Redesigning a nanobody against a cyclic nucleotide-binding domain

The target was a cyclic nucleotide-binding domain-containing protein from a Verrucomicrobiota bacterium.

Target sequence: MTIPFPIRTLQVERRAAPVAHEDYDEARTVLREEPLFECLSDAQIDNLVKEARLNYFGRGERVIQEGAEGASMFVLLRGAARVWVSKNGTSIPVATLSAGDCFGEMSLLTGESRTATVQAESDCYVLEIGKPVMADVIRDSPDCLERLSELLARRKLENEGALKEAASLALNQRKEREYTATFLHRLRTFFEL

Starting nanobody, numbered sequentially along the chain: EVQLVESGGGLVQPGGSLRLSCAASGVTISKYSVGWFRQAPGKGREFVATHSSRSSSSRTNYADSVKGRFTISRDNAGNSVYLQMNSLRAEDTAVYYCLFKDLDGSPTNEYNQYWGQGTQVTVSS

Backbone model:
């Protein structure tokens, strides 16, 4: 017996398309302001916009599913989304995304599976940046690698809750240095630098 | 300690106006993305508006249901965020919450987000 529901109904075909002229300035502004891209030149940001894909998600649709493999990061241009993680078999909301926020970057940059589900809470327009596009940018700007590693380390510490808890300053600084070195190594390996 | 205090809610007739305020303490709002969300009885939370101010530019985003009627603004000197609500309708009745998100932190991390306790807006004739 085949699947009881049509595959087309269960696997919505995405209509990701190049960023149109009327959306270009908005996409460019959002990418220029993204901390992960602060070290990129304006020309590199323009290239990201040209290579990015724009997609639409209706309320309730999932942009990212926890546990899935994925080779893209995303930036929310319009709308809002909610971030869910599984704890002991229960989905728990952990954050709200709004226009300008990026997500999915850890999977893109490290190759790890998705650690959270991102679900649209309104109609959302979402910019998608794939691994090949990001790889080209990183190869063209190897001097950004250390800065990117520091940002990833800080985000890992934040995800672990260490920065918000009453942990000693020295412990948090030590962890951040360890994570920075780890991400520097992983970025060099993953992107063959 | 970060504290967000909403005010300006109340009872208003359809077509009327209200101005919500969200006063922040314990943080400097210039480094935050700010927003308004609402929740009607028996419904899930709904996005209303955001104001993001990274570096030298600012961007606003509105839910389709409120575009043209609501305006979000901020006063960095007064450490406050506002929502001007005009042409109010019965479906705007909800508890309105402000949200502050630390622009320097990961947007997917709950510890970079702060919510107010909410203010009730009731639109009824």
């Amino acid at each position: 017996m085949t699947i009881p529901f049509p595959i087309r109904t269960l696997q919505v075909e995405r209509r990701a398309a190049p960023v149109a002229h009327e959306d270009y300035d908005e996409a460019r502004t959002v990418l220029r302001e993204e901390p992960l891209f602060e070290c990129l030149s304006d020309a590199q940001i323009d290239n990201l916009v040209k290579e990015a894909r724009l997609n639409y998600f209706g309320r309730g649709e999932r942009v990212i599913q926890e546990g899935a493999e994925g080779a893209s990061m995303f930036v929310l241009l319009r709308g809002a989304a909610r971030v869910w993680v599984s704890k002991n078999g229960t989905s728990i909301p952990v954050a709200t995304l709004s226009a300008g926020d990026c997500f999915g970057e850890m999977s893109l940059l490290t190759g790890e599976s998705r650690t959270a589900t991102v679900q649209a809470e309104s109609d959302c327009y979402v910019l998608e940046i794939g691994k090949p596009v990001m790889a080209d940018v990183i190869r063209d700007s190897p001097d950004c690698l250390e800065r990117l590693s520091e940002l990833l380390a800080r985000r890992k510490l934040e995800n672990e809750g260490a920065l918000k808890e009453a942990a000693s300053l020295a412990l948090n600084q030590r962890k951040e240095r360890e994570y920075t070195a780890t991400f520097l190594h992983r970025l060099r390996t993953f992107f063959e630098l | 300690e970060v504290q967000l205090v909403e005010s300006g809610g109340g009872l208003v007739q359809p077509g009327g106006s209200l101005r919500l305020s969200c006063a922040a303490s314990g943080v400097t709002i210039s480094k935050y993305s700010v927003g308004w969300f609402r929740q009607a009885p028996g419904k899930g939370r709904e996005f209303v508006a955001t104001h993001s101010s990274r570096s030298s530019s600012s961007r606003t985003n509105y839910a389709d249901s409120v575009k043209g009627r609501f305006t979000i603004s901020r006063d960095n000197a007064g450490n406050s965020v506002y929502l001007q609500m005009n042409s109010l309708r019965a479906e705007d009745t909800a508890v309105y919450y402000c949200l502050f998100k630390d622009l320097d932190g990961s947007p997917t991390n709950e510890y970079n987000q702060y919510w107010g306790q909410g203010t009730q807006v009731t639109v009824s004739s």

Every structure and binding effect here came from computation, not measurement.

Mutant 1. We begin with isoleucine in place of the nanobody's Arg59, valine in place of Thr108 and arginine in place of Asn109. In CDR2, Arg59 had paired with target Glu26 and touched Val30. In CDR3, Thr108 had rested on target Val83, while Asn109 hydrogen-bonded to Glu158 and Asn159. The prediction: binding deteriorated sharply from the starting sequence. No reliable pose emerged. Lost polar contacts may have been responsible, but the changes could not be judged separately.

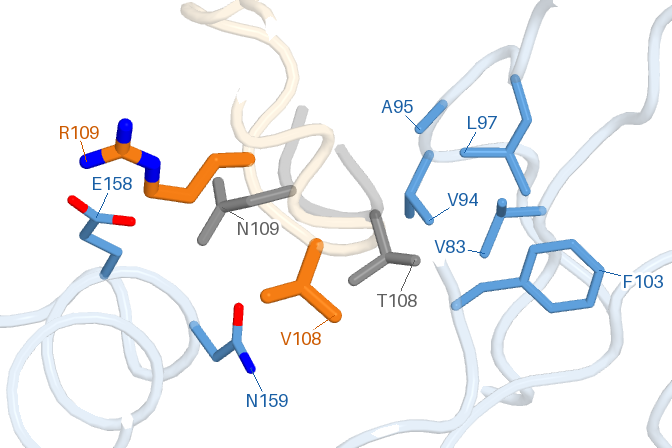
Arginine at 109 and valine at 108 near target Val83, Glu158 and Asn159, with old side chains gray, new ones orange and target residues blue. Here and below, any dashes link polar atoms that lie close in one sampled model; some don't hold up in repeat predictions, and the text doesn't count them.

Mutant 2. Next came lysine in place of Arg54, a CDR2 residue lying against target Glu33 and Pro35. According to the structural model, this greatly decreased binding. The nanobody could not be placed with confidence. Lysine kept the charge, so arginine's broad, flat tip may have been what mattered.

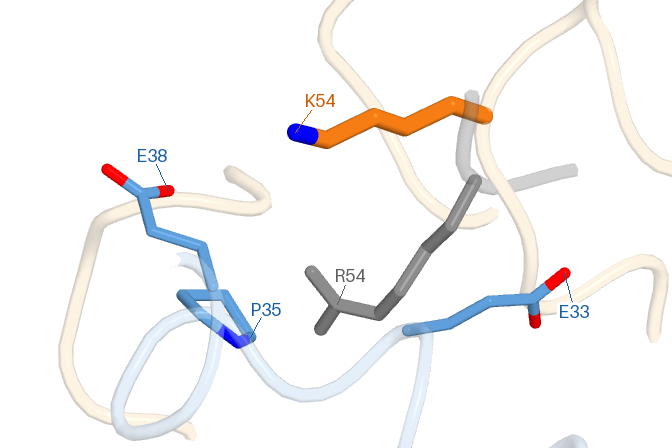
Lysine in place of Arg54, with target Glu33, Pro35 and Glu38.

Mutant 3. This CDR3 mutant had alanine in place of Pro107, valine in place of Thr108 and aspartate in place of Tyr111. The proline had nestled against target Leu97, Asp101 and Cys102, the threonine against Val83, and the tyrosine against Lys164. Relative to the parent sequence, the changes weakened the predicted association. Valine still met target Val83 and aspartate formed a salt bridge with Lys164, but alanine reached only Asp101. Elsewhere, the nanobody gained a salt bridge to target Arg147 and lost hydrogen bonds to Glu33 and Asn159. The losses apparently outweighed the gains.

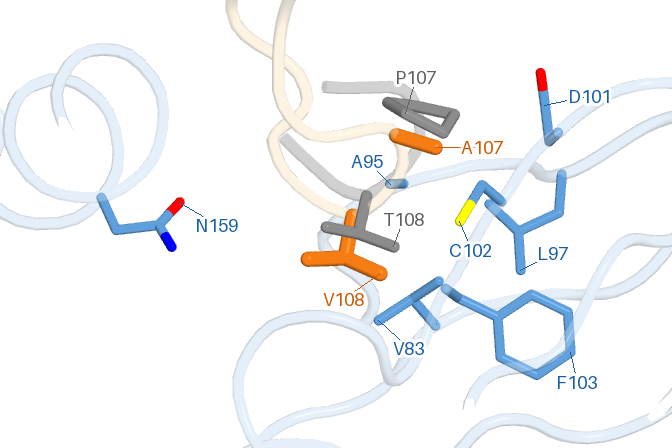
Alanine at 107 and valine at 108, with target Val83, Leu97, Asp101 and Cys102.

Mutant 4. Here we had histidine in place of CDR3's Lys101, which had hydrogen-bonded to target Ser98 and the Thr96 backbone and formed a salt bridge with target Asp101. All told, this mutant was predicted to bind far more weakly. It had no dependable pose. Histidine, shorter and mostly neutral, presumably could not maintain that network.

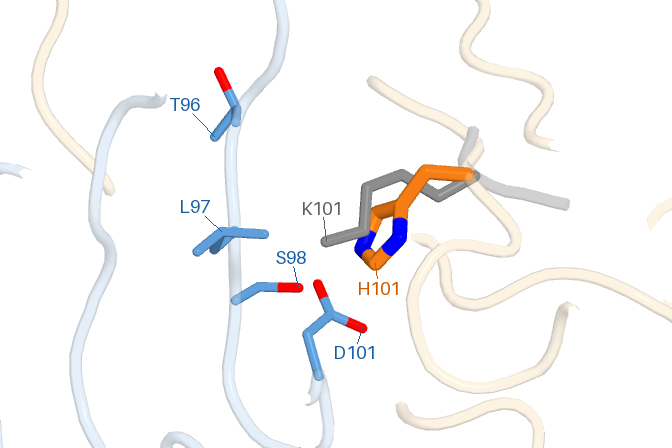
Histidine in place of Lys101, overlaid on the parent's pose, with target Thr96, Ser98 and Asp101.

Mutant 5. One position along, proline went in place of Asp102, which had no consistent contact with the target. Going by the model, proline probably impaired binding severely. No convincing complex formed. The contacts offered no explanation, though proline's ring could have constrained the CDR3 backbone.

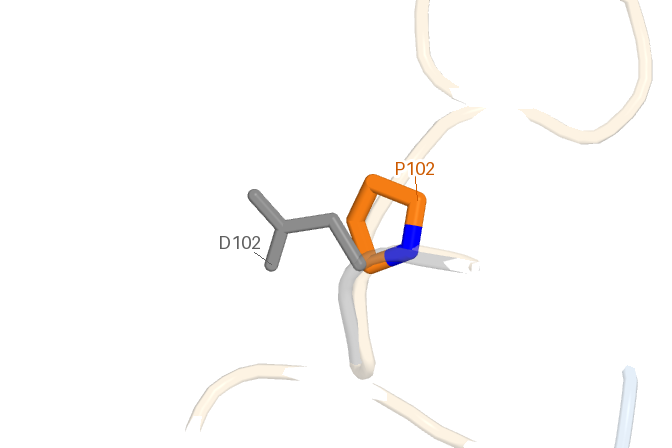
Proline in place of Asp102, with no target residue near enough to draw.

Mutant 6. This one combined asparagine in place of Lys101, arginine in place of Gly105 and histidine in place of Gln113, all in CDR3. The lysine had paired with target Asp101, the glycine had grazed Glu158, and the glutamine had touched Ala95 and hydrogen-bonded to the Thr96 backbone. The computed result: binding fell far below that of the parent sequence. The pose was unresolved. Losing the lysine might have sufficed, as in mutant 4, although the other changes could have contributed.

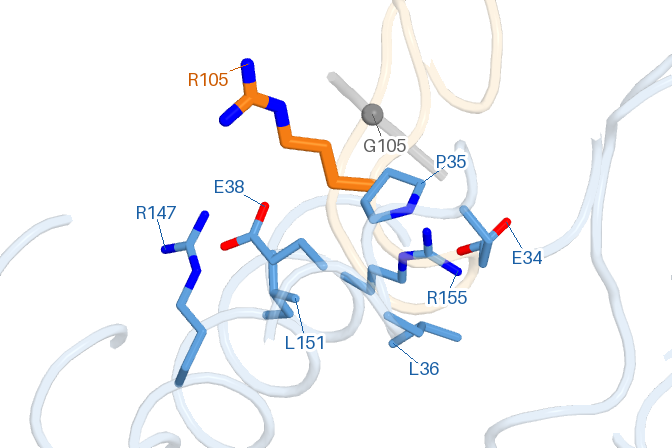
Arginine in place of Gly105, overlaid on the parent's pose, with target Glu34, Glu38, Arg147, Leu151 and Arg155.

Mutant 7. Now consider leucine alone in place of Gln113, beside the target strand carrying Ala95 and Thr96. In the structural model, it decreased binding drastically. No trustworthy arrangement was found. That strand edge may have needed a slender, polar side chain, and leucine is branched and nonpolar.

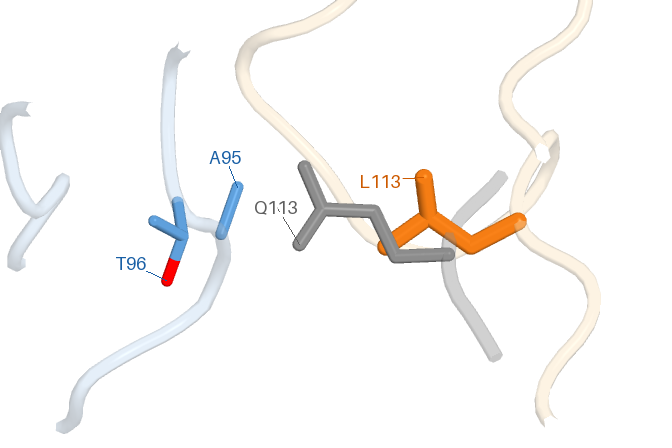
Leucine in place of Gln113, with target Ala95 and Thr96.

Mutant 8. Back in CDR2, asparagine went in place of Arg54, the neighbor of target Glu33 and Pro35. Compared with the parent sequence, this greatly weakened the modelled association. Placement was again uncertain. Together with the lysine result, this suggested a need for arginine's reach and shape near that acidic surface.

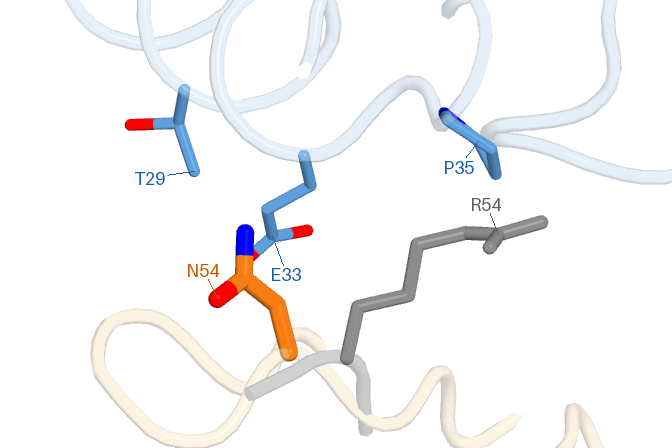
Asparagine in place of Arg54, overlaid on the parent's pose, with target Thr29, Glu33 and Pro35.

Mutant 9. Then came tyrosine in place of CDR3's Glu110, which had leaned on target Val94 and bonded to it backbone to backbone. Overall, the tyrosine mutant was expected to bind much more weakly. It still touched Val94, but the hydrogen bond was gone. A bulky ring may have fitted poorly beside this strand.

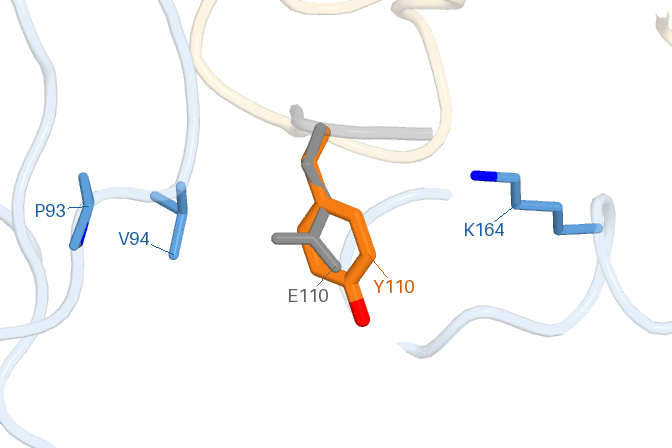
Tyrosine in place of Glu110, with target Pro93, Val94 and Lys164.

Mutant 10. Here threonine stood in place of CDR3's Ser106, which had lain against a target helix at Arg155, its backbone hydrogen-bonded to Glu158. On the computed evidence, threonine probably impaired binding badly. No secure pose was obtained, and the contacts did not explain why an added methyl group cost so much in this parent sequence.

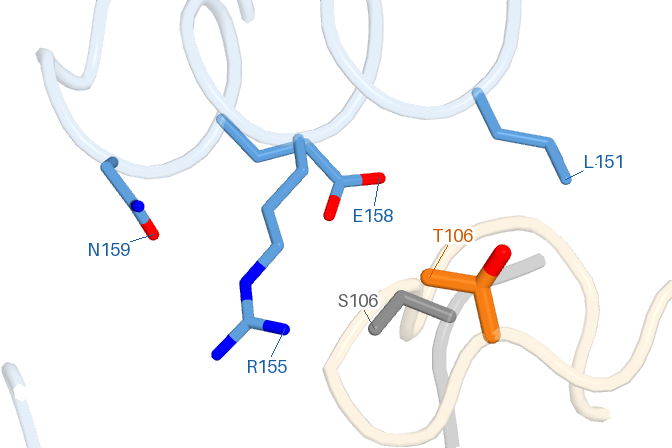
Threonine in place of Ser106, with target Leu151, Arg155, Glu158 and Asn159.

Mutant 11. Next was arginine in place of Ser52, a CDR2 residue that only brushed target Ala99. The prediction: binding improved over the parent sequence. Arginine lay against target Gly100, hydrogen-bonded to its backbone and formed a salt bridge with Asp101. The nanobody's Arg54 also paired with target Glu38, while its Lys101 lost the bond to Ser98. A long, positive side chain had apparently bridged a gap that serine could not. This became the parent sequence.

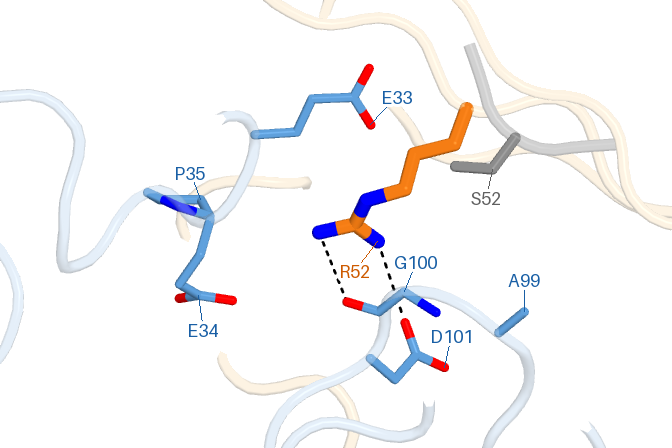
Arginine in place of Ser52, with target Ala99, Gly100 and Asp101.

Mutant 12. With Arg52 retained, CDR3 received leucine in place of Lys101, glycine in place of Asp102 and asparagine in place of Pro107. The lysine and proline had both contacted target Asp101, and the aspartate now paired with target Arg154. According to the model, these changes greatly decreased binding. No credible pose remained. Removing the salt bridges and loosening the loop were both plausible causes.

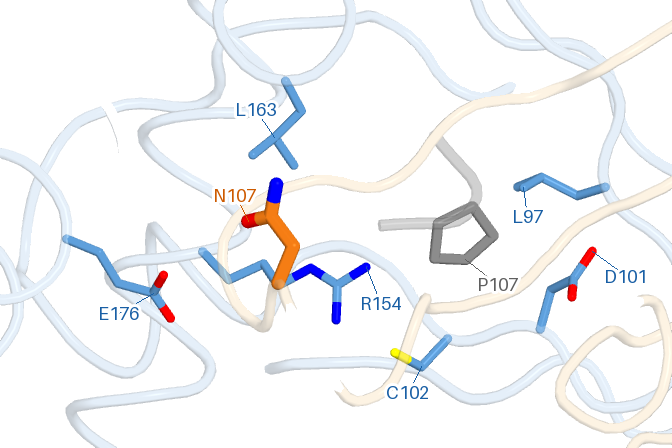
Asparagine in place of Pro107, overlaid on the parent's pose, with target Leu97, Asp101 and Cys102.

Mutant 13. Threonine in place of Ser106 returned, now alongside Arg52, with the serine still touching target Arg155 and Glu158. Relative to the parent sequence, it strengthened the predicted association. Threonine kept those contacts and added a side-chain hydrogen bond to Glu158. The nanobody's framework Arg45 gained a bond to target Thr96, though its Arg54 let go of Pro35 and Glu38. Why the contrast with mutant 10? Perhaps Arg52 steadied the complex enough for threonine to settle against the helix. The change was carried forward.

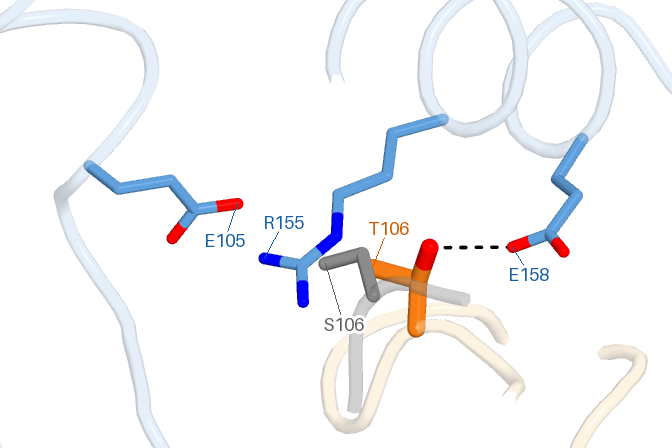
Threonine in place of Ser106, with target Glu105, Arg155 and Glu158.

Mutant 14. This mutant had threonine in place of CDR1's Ser33, glycine in place of Glu110 and alanine in place of Tyr111. The serine had no lasting contact, the glutamate now merely rested on target Val94, and the tyrosine touched Gly161 and Lys164, hydrogen-bonding to the latter through its backbone. All told, the mutant was predicted to bind more strongly. Glycine restored the backbone pairing with target Val94, while threonine skimmed Ser98 and alanine skimmed Lys164. Smaller side chains may have let CDR3 settle against the strand, but no single change could be credited. All three entered the parent sequence.

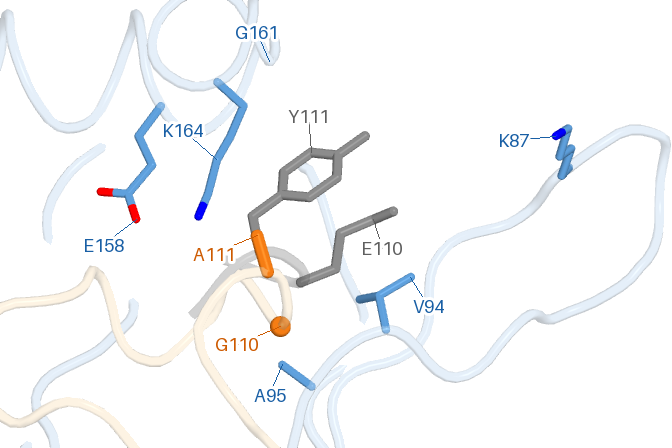
Glycine at 110 and alanine at 111, with target Val94, Gly161 and Lys164.

Mutant 15. Next, tyrosine went in place of Gln113, which lay along target Ala95 and Thr96 and hydrogen-bonded to the Thr96 backbone. As modelled, it probably impaired binding heavily. Tyrosine preserved those contacts, yet the nanobody's Leu99 and Lys101 both lost their hold on target Thr96. The ring may have crowded its neighbors, again pointing to a slender side chain here.

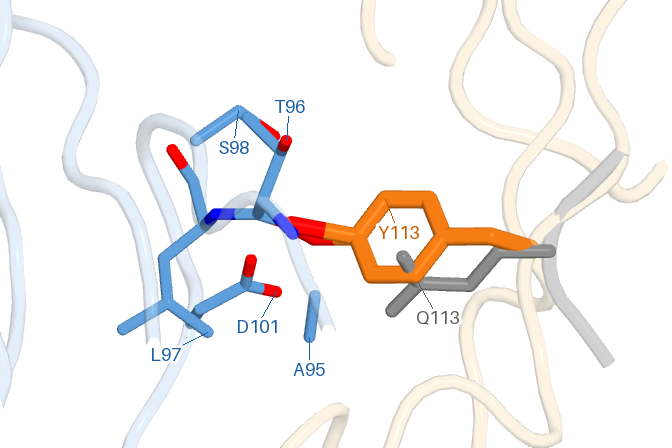
Tyrosine in place of Gln113, with target Ala95, Thr96, Ser98 and Asp101.

Mutant 16. Here phenylalanine stood in place of Gly110, the backbone partner of target Val94. The computed result: binding deteriorated from the parent sequence. Phenylalanine kept the hydrogen bond and added contact with Val94, so the contacts did not explain the decline. As with tyrosine, a ring here may have strained the loop.

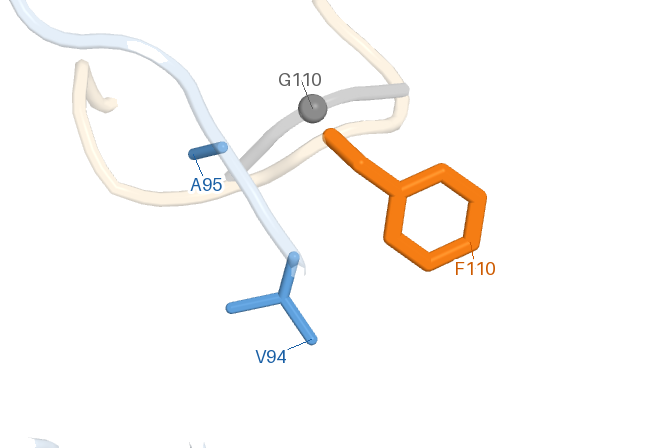
Phenylalanine in place of Gly110, with target Val94 and Ala95.

Mutant 17. This mutant had serine in place of Thr106, alanine in place of Pro107 and valine in place of Thr108. The old residues had touched target Arg155 and Glu158, Asp101, and Val83, respectively. According to the structural model, binding decreased steeply. Those neighbors remained, but the side-chain bond to Glu158 vanished. Despite new salt bridges to target Glu38 and Arg154, the nanobody's Arg45 lost its links to target Arg59 and Glu121. Altering this stretch of CDR3 may have shifted the framework as well.

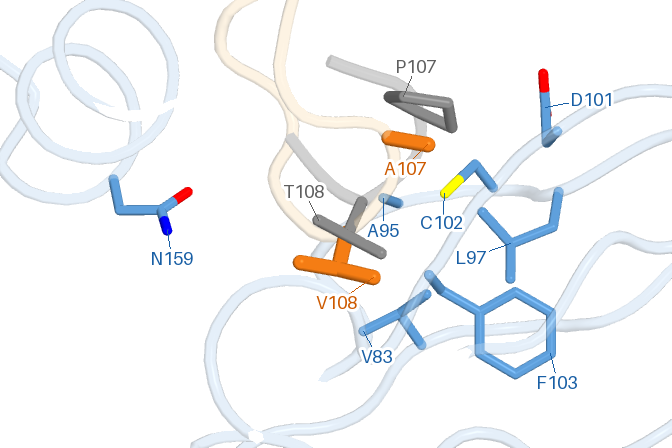
Alanine at 107 and valine at 108, with target Val83, Leu97, Asp101 and Cys102.

Mutant 18. Here aspartate went in place of CDR3's Asn112, which only glanced off target Glu158. Relative to the parent sequence, it left the predicted association about the same. Aspartate made no persistent contact, suggesting that this position contributed little. Asparagine stayed.

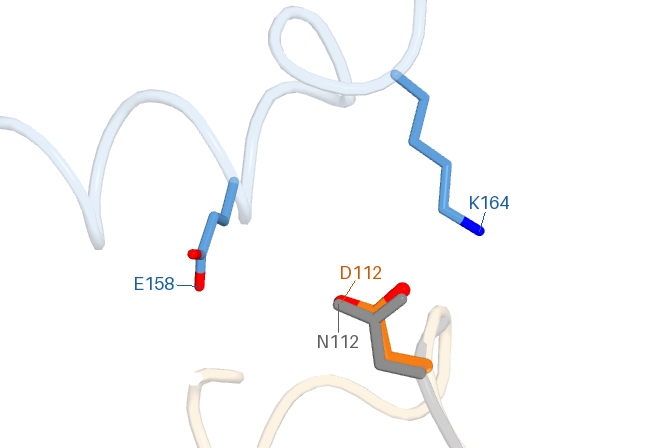
Aspartate in place of Asn112, with target Glu158 and Lys164.

The best design was mutant 14, carrying Thr33, Arg52, Thr106, Gly110 and Ala111. It had a confidently modelled interface and was predicted to bind far better than the starting nanobody.

Final sequence: EVQLVESGGGLVQPGGSLRLSCAASGVTISKYTVGWFRQAPGKGREFVATHRSRSSSSRTNYADSVKGRFTISRDNAGNSVYLQMNSLRAEDTAVYYCLFKDLDGTPTNGANQYWGQGTQVTVSS

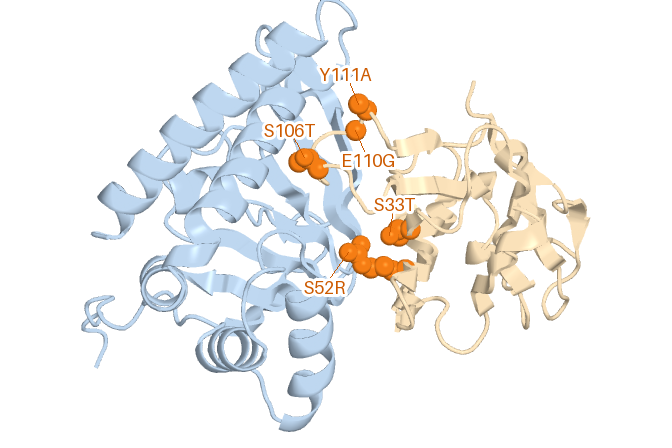
The final complex, with the target pale blue, the nanobody pale orange and the changed side chains as orange spheres.

So what did this target want? The predictions favored long, positive side chains facing its Asp101, supplied by the nanobody's Arg52 and Lys101, and arginine specifically at nanobody position 54, beside target Glu33. Along the target strand from Val94 to Thr96, they favored backbone hydrogen bonds without bulk: glutamine at nanobody position 113, and glycine at 110, introduced together with Ala111 and Thr33. Against the target helix at Arg155 and Glu158, they favored threonine at nanobody position 106, but only once Arg52 was present.

The nanobody's framework residues Phe37, Arg45, Phe47 and Asn61 also carried the modelled interface, though none was varied. Its Arg59, Pro107, Thr108 and Asn109 seemed worth keeping, but were only changed in combinations. The predictions disfavored aromatic rings at nanobody positions 110 and 113, leucine at 113, proline at 102, and every tested replacement of Arg54 or Lys101.